The target is the phage tail assembly chaperone protein, TAC.

Target sequence: MQILKISIPELDKKPFQVPTSNKNVKEMYRYQLAVATLTNNITDENYAEQSLKLMDTSFDYLKDVLKLTDKQIKIIDEEMDLDGMQKIINKVSARLMGMSEEEADSLDSEETEAGE

Starting antibody Fv, with VH and VL each numbered sequentially: VH: QVQLQQPGAELVRPGASVKLSCKASGYAFNFYYMNWFKQRPDQGLEWIGRINVFFGFTHYNQKFKDKAILTVDRSSSTAYMQLSSLTSEDSAVYYCTRGKPYGVFDNRVSYWGQGTSVTVSS VL: DVVMTQTPLSLPVSLGDQASISCRSSQTLQHSSGFTSSHWYLQKPGQSPKLLIYKVSNRYSGVPDRFSGSGSGTDFTLKISRVEAEDLGVYFCSQTFFVRITFGGGTKLEIK

Predicted structure:
Amino acid sequence: MQILKISIPELDKKPFQVPTSNKNVKEMYRYQLAVATLTNNITDENYAEQSLKLMDTSFDYLKDVLKLTDKQIKIIDEEMDLDGMQKIINKVSARLMGMSEEEADSLDSEETEAGE
Amino acid sequence: QVQLQQPGAELVRPGASVKLSCKASGYAFNFYYMNWFKQRPDQGLEWIGRINVFFGFTHYNQKFKDKAILTVDRSSSTAYMQLSSLTSEDSAVYYCTRGKPYGVFDNRVSYWGQGTSVTVSS
Amino acid sequence: DVVMTQTPLSLPVSLGDQASISCRSSQTLQHSSGFTSSHWYLQKPGQSPKLLIYKVSNRYSGVPDRFSGSGSGTDFTLKISRVEAEDLGVYFCSQTFFVRITFGGGTKLEIK
């Protein structure tokens, strides 16, 4: 069983230690299925409720896989926007799907020079 | 460089089905959503849906849920859209577009195929 | 669904003029975290759309600085400070609040 070292310097100077255990792989699959289910249920009437559920599900996923402390959750919640949180989600998911750290870091790179 | 290669045109009969292809190159195909759009001059651009290439999960615009089926062949880096029960209303240009890496918060698209012109004629 | 209403439908200009295109959404596109999911595309004749501006005011890679975007909430504007021949075509505003994507009806920028 491989243990991934995932660097997220915004949350911790030390890399996160994430085993490729059945538990963590199942959490990544559960997250992707939950995202698909919640986004398929969005209507004009329930938009705010479903948006909150998607945010809560995303926090639960990161908390469980990275074993986030309350301080680290607070950093994501209070010091990041949705783009920042989405980059972390993408990196963690890509690493669990077998992508190297260098490849996972490059997923969003084509837009960084043009925007924020 | 990112490329999305689509056939230029398809001529089809009413009531038939067509399967449109979109061959991707120049990026990690399995880690990005693929979106599809319909464009007619009088209706503008309409989002048909997207597919999570790695997991196969789809999300459709309700208008198209009984019209379109999105699939992928990961081994050939090719996305497909099958359109069924074709009528003259389905005559349009259809684009495949690369979305963002997997996430729910930002589904904007930046790379577009050249489009396939579908003509439904009796 | 979120409706994007664009004005004008046609915008005749002379080369070198300033151009301004407006877009209004049927609901706010602004997230409480400051993220706003409004974008602009240009489609030249015979071409697919190309991304110009994302998240209201960010120029996509390779887009000249004569293009600028602004707005908040439900009201968004694209400005071209000095129109060049290569800028002619149809401009679309777009929203991507979560998964759903909708486009405005388009504004044709054309020579007087």

Every structure here, and every verdict on whether a mutation helps, harms or leaves binding alone, comes from computation rather than measurement.

## Variant 1: VH Phe55→His

VH Phe55→His, in CDR-H2, gives a poorer predicted binder than the starting design. The phenylalanine lies against the target's Met28, Tyr29, Gln32 and Met97, whereas histidine only grazes Gln32. A smaller, more polar ring probably makes a poor partner for this largely nonpolar patch. We keep Phe55.

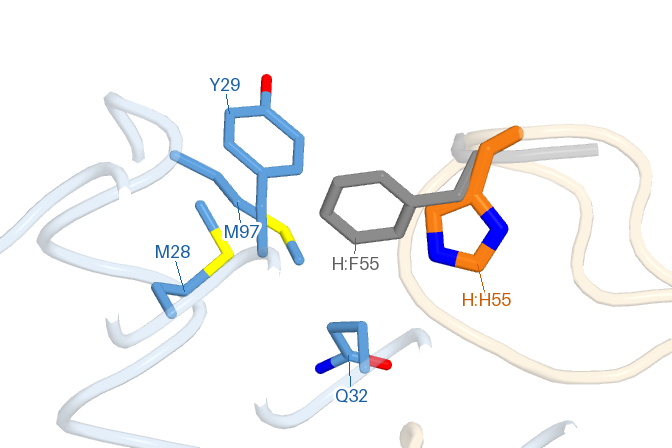
VH Phe55→His beside target Met28, Tyr29, Gln32 and Met97, with the old side chain in gray, the new one in orange and the target's residues in blue. Dashes in these pictures mark polar contacts in a single prediction; only those that persist from model to model count as bonds in the text.

## Variant 2: VH Phe57→Gly

With VH Phe57→Gly, predicted binding is weaker. In the parent, this CDR-H2 ring covers Gln32, Leu33 and Ala36 on a target helix. Glycine removes that cover and may also loosen the loop, but the variant cannot be placed reliably on the target, so its contacts are unknown. The parent stands.

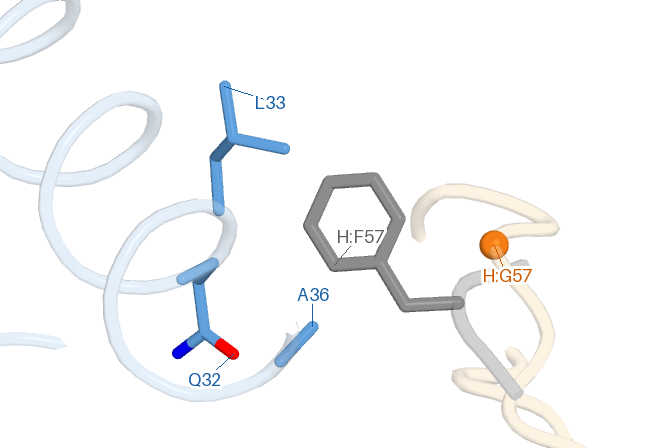
VH Phe57→Gly with target Gln32, Leu33 and Ala36.

## Variant 3: VL Tyr60→Phe

VL Tyr60→Phe, in CDR-L2, scores above the parent. The tyrosine only brushes the target's Glu111 and Ala114, while phenylalanine rests against Glu110 and Glu111. Losing the hydroxyl may let the ring settle onto the nonpolar stems of these glutamates.

Hydrogen bonds also appear elsewhere, from VH Tyr32 to the backbone of target Asp108, and from the backbones of VH Tyr102 and Val104 to target Gln86, so the benefit may not be purely local. This variant becomes the parent.

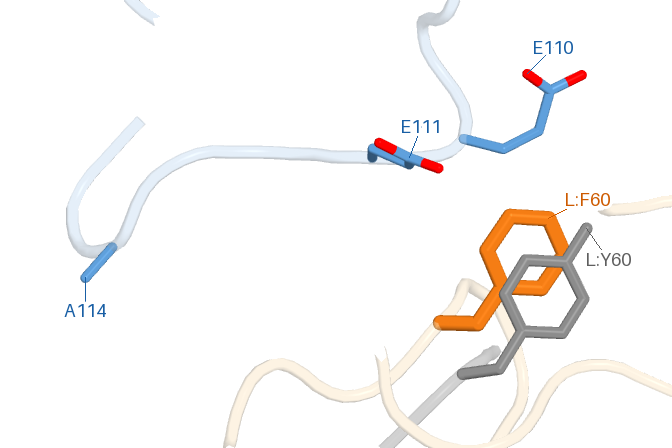
VL Tyr60→Phe with target Glu110, Glu111 and Ala114.

## Variant 4: VL Tyr54→Trp

The framework mutation VL Tyr54→Trp is predicted to be tolerated, with little change either way. Tryptophan leans on target Glu111 just as tyrosine does, so the larger ring finds no new partner. Elsewhere, VL His31 and Lys55 lose packing against target Leu82 and Asp83, respectively, while VH Asp106 no longer sits near the like charge of Asp83. We stay with tyrosine.

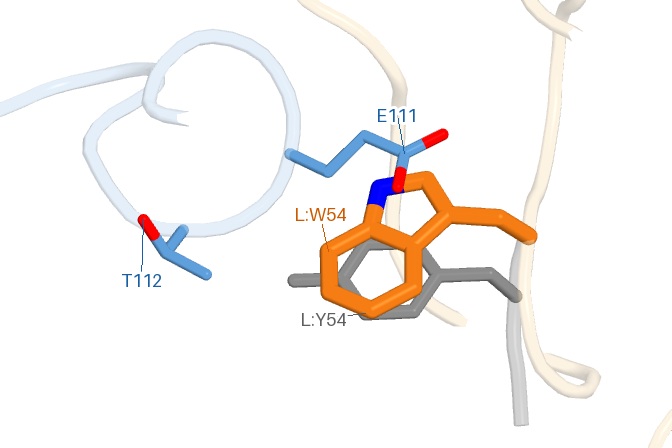
VL Tyr54→Trp with target Glu111 and Thr112.

## Variant 5: VH Lys100→Pro

VH Lys100→Pro, in CDR-H3, is predicted to be damaging. Lysine lies against target Asp108 and forms salt bridges with both it and Glu111; proline makes no lasting contact. Hydrogen bonds from VH Tyr32, Thr58 and His59 to the target disappear too. The likely lesson is that this acidic loop wants a positive partner, though proline may also distort CDR-H3. Lys100 stays.

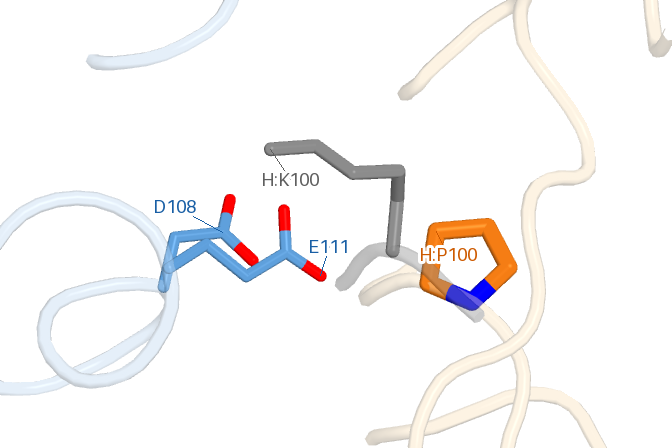
VH Lys100→Pro with target Asp108 and Glu111.

## Variant 6: VL Lys55→Tyr

Predicted binding is far weaker with VL Lys55→Tyr. The parent's CDR-L2 lysine touches target Asp83 and forms a salt bridge with it. Tyrosine is bulky and neutral and cannot replace that charge pair, which plausibly accounts for the drop, although the modelled complex is too uncertain to show what it does instead. We discard the mutation.

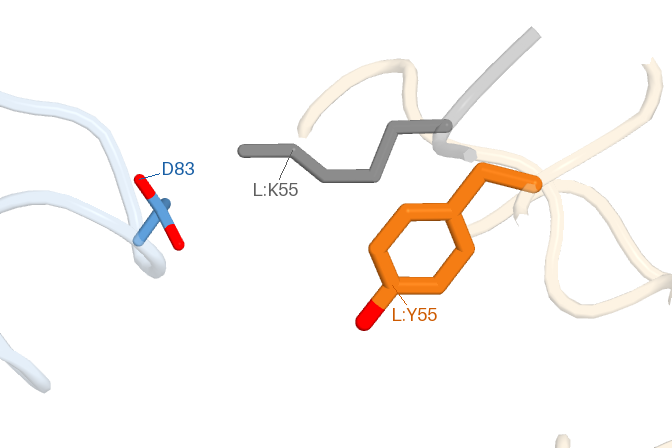
VL Lys55→Tyr with target Asp83.

## Variant 7: VH Phe55→Arg

VH Phe55→Arg scores far below the parent. Phenylalanine here sits against the target's Tyr29, Gln32 and Met97, and with arginine no trustworthy binding arrangement emerges. Taken with the histidine result, this suggests that the patch prefers a hydrophobic ring to a polar group, and takes especially badly to a charge. Phe55 is retained.

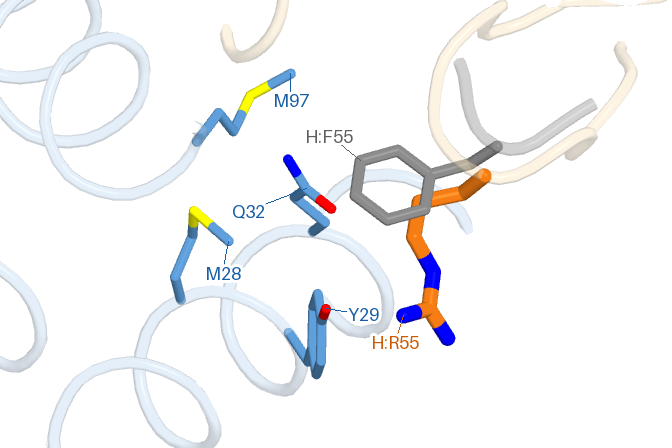
VH Phe55→Arg with target Met28, Tyr29, Gln32 and Met97.

## Variant 8: VL Tyr54→Ala

VL Tyr54→Ala scores about level with the parent. Alanine gives up the contact with target Glu111. Elsewhere, VH Phe105 gains packing on target Gln86, while the backbones of VH Thr58, Tyr102 and Val104 lose hydrogen bonds to the target. Since both a larger and a much smaller side chain are tolerated, this framework position seems to contribute little. The parent is unchanged.

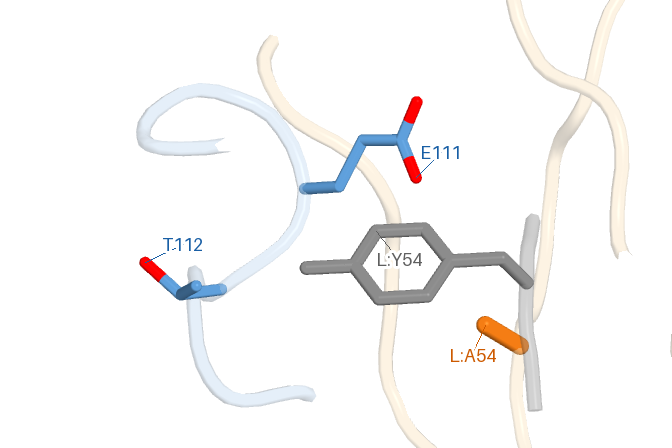
VL Tyr54→Ala with target Glu111 and Thr112.

## Variant 9: VL Phe97→Leu

In CDR-L3, VL Phe97→Leu leaves predicted binding much as it was. Phenylalanine meets the ring of target Tyr47, and leucine holds no consistent contact. Its neighbor VL Phe98 picks up packing on target Asp44, while hydrogen bonds from VH Thr58, His59 and Tyr102 are lost. Contact between this position and Tyr47 appears dispensable, but with nothing gained we keep Phe97.

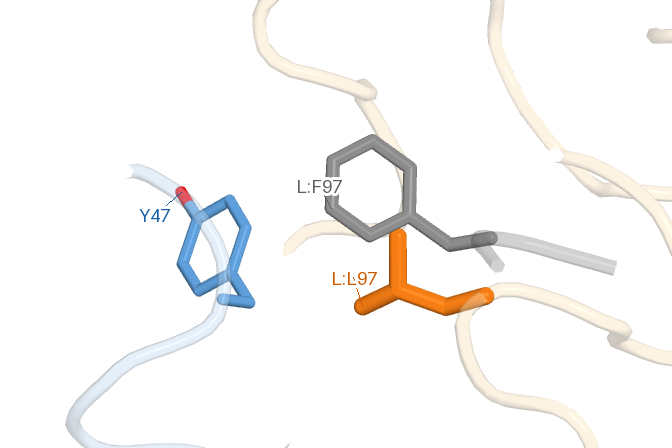
VL Phe97→Leu with target Tyr47.

## Variant 10: VH Phe31→Tyr

VH Phe31→Tyr, in CDR-H1, is a better predicted binder. Tyrosine keeps the packing against target Met97 and Met99 and extends it to Ala94. Nearby, VH Phe54 gains contact with Met97, and VH Phe55 with target Met28.

Hydrogen bonds from VH His59 and Tyr102 drop away, as does the unfavorable closeness of VH Asp106 to target Asp83. Fuller aromatic coverage of the methionine-rich patch may be what tips the balance. We carry Tyr31 forward alongside VL Phe60.

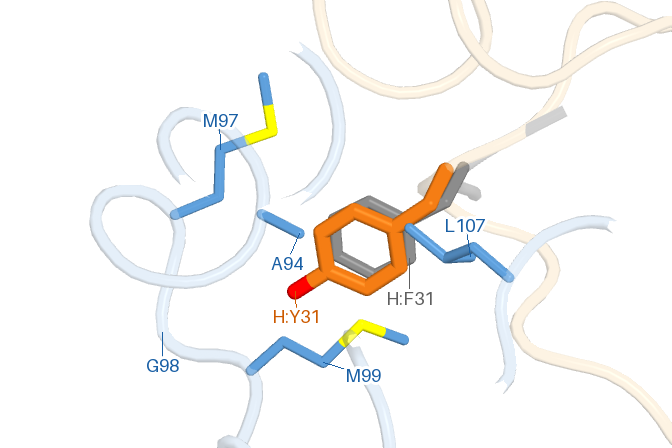
VH Phe31→Tyr with target Ala94, Met97, Gly98, Met99 and Leu107.

## Variant 11: VH Val104→Ser

VH Val104→Ser weakens predicted binding. In CDR-H3, valine nestles against target Val35 and Leu54, and its backbone hydrogen-bonds to Gln86. Serine keeps only glancing contact with Gln86 and Asn90. A small polar side chain probably cannot hold the loop against these hydrophobic helix residues, so valine remains.

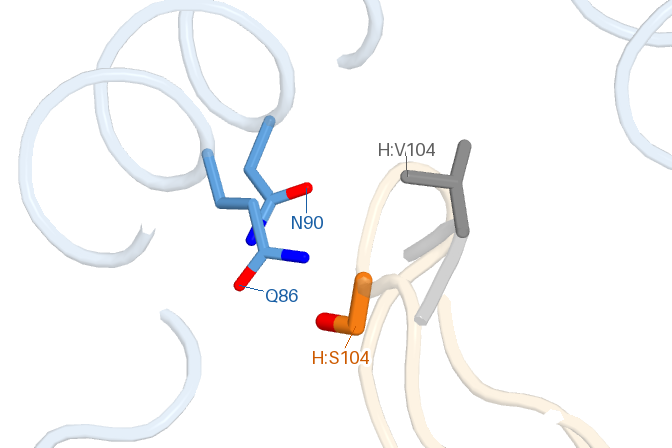
VH Val104→Ser, with the old binder overlaid on the new pose, beside target Gln86 and Asn90.

## Variant 12: VH Phe105→Tyr

Next door, VH Phe105→Tyr scores below the parent. Phenylalanine sits among the target's Leu54, Met55 and Leu82. Tyrosine keeps Leu54, reaches Tyr47 and hydrogen-bonds to Ser51, but leaves Met55 and Leu82, and the bond from the VH Val104 backbone to target Gln86 goes too. Accommodating the hydroxyl seems to cost more than the new hydrogen bond repays. We keep Phe105.

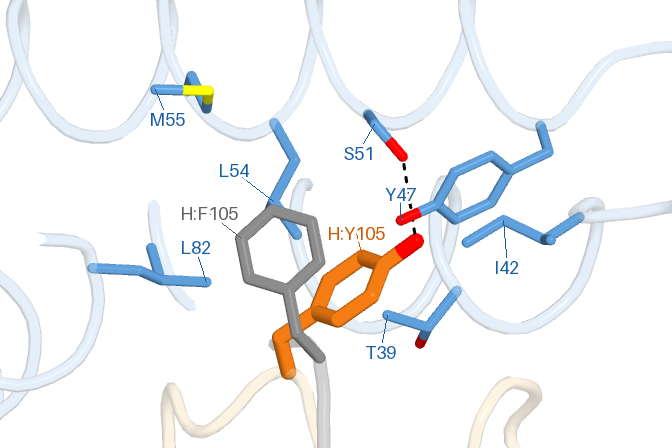
VH Phe105→Tyr with target Tyr47, Ser51, Leu54, Met55 and Leu82.

## Variant 13: VL Phe97→Met

VL Phe97→Met is a poorer predicted binder. Methionine touches target Tyr47 just as phenylalanine does, whereas leucine lost that contact and was tolerated. The contacts therefore do not explain this result. Phe97 stays.

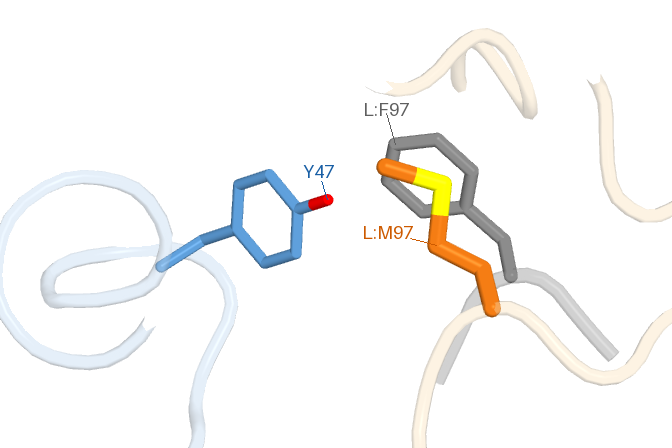
VL Phe97→Met with target Tyr47.

## Variant 14: VH Tyr102→Ser

With VH Tyr102→Ser, predicted binding is stronger. The CDR-H3 tyrosine rests on target Met97; serine gives that up and hydrogen-bonds to target Gln32 through both side chain and backbone. The backbone of neighboring VH Gly103 gains bonds to the target's Tyr31 and Gln32, while VH Val104 trades its hydrogen bond to target Gln86 for packing.

Removing the bulky ring probably lets the loop approach the helix more closely, and other VH rings still cover Met97. We keep this mutation.

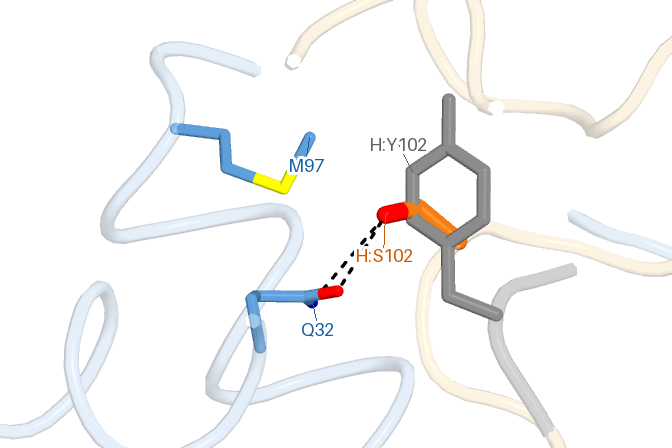
VH Tyr102→Ser with target Gln32 and Met97.

## What this target wants

The best design overall carries VH Phe31→Tyr/Tyr102→Ser and VL Tyr60→Phe. It is a far better predicted binder than the start, and its interface is modelled with confidence.

Final sequence: VH: QVQLQQPGAELVRPGASVKLSCKASGYAFNYYYMNWFKQRPDQGLEWIGRINVFFGFTHYNQKFKDKAILTVDRSSSTAYMQLSSLTSEDSAVYYCTRGKPSGVFDNRVSYWGQGTSVTVSS VL: DVVMTQTPLSLPVSLGDQASISCRSSQTLQHSSGFTSSHWYLQKPGQSPKLLIYKVSNRFSGVPDRFSGSGSGTDFTLKISRVEAEDLGVYFCSQTFFVRITFGGGTKLEIK

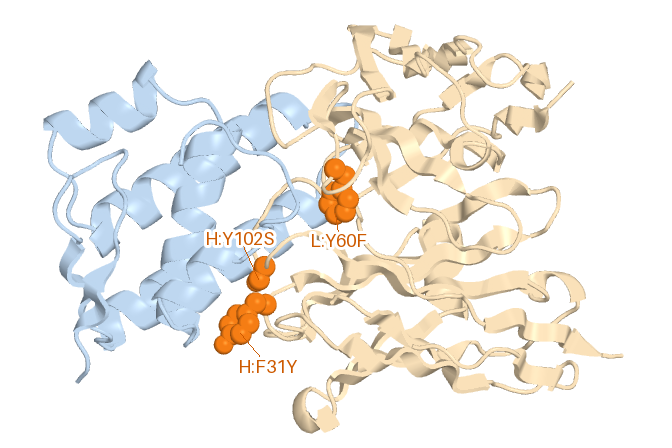
The whole final complex, with the target in pale blue, the binder in pale orange and the side chains that differ from the start as orange spheres.

The predictions favor aromatic rings at VH 31, 55 and 57, covering the target's Met97, Met99 and the helix face from Met28 to Ala36. Tyrosine suits VH 31, where it also hydrogen-bonds to the Met97 backbone in the final model. In CDR-H3, they favor a small polar residue at 102, facing target Gln32, followed by hydrophobic Val104 and Phe105, with the latter against target Val35, Leu54 and Leu82.

The acidic regions call for positive charge: VH Lys100 for target Asp108 and Glu111, and VL Lys55 for target Asp83. Phenylalanine at VL 60 adds packing against target Glu110 and Glu111. VL 54 looks permissive, while VL 97 accepts leucine but not methionine.

The changes to avoid, by these predictions, are removing either lysine, stripping the ring from VH 57, and bringing polarity to VH 55, 104 or 105.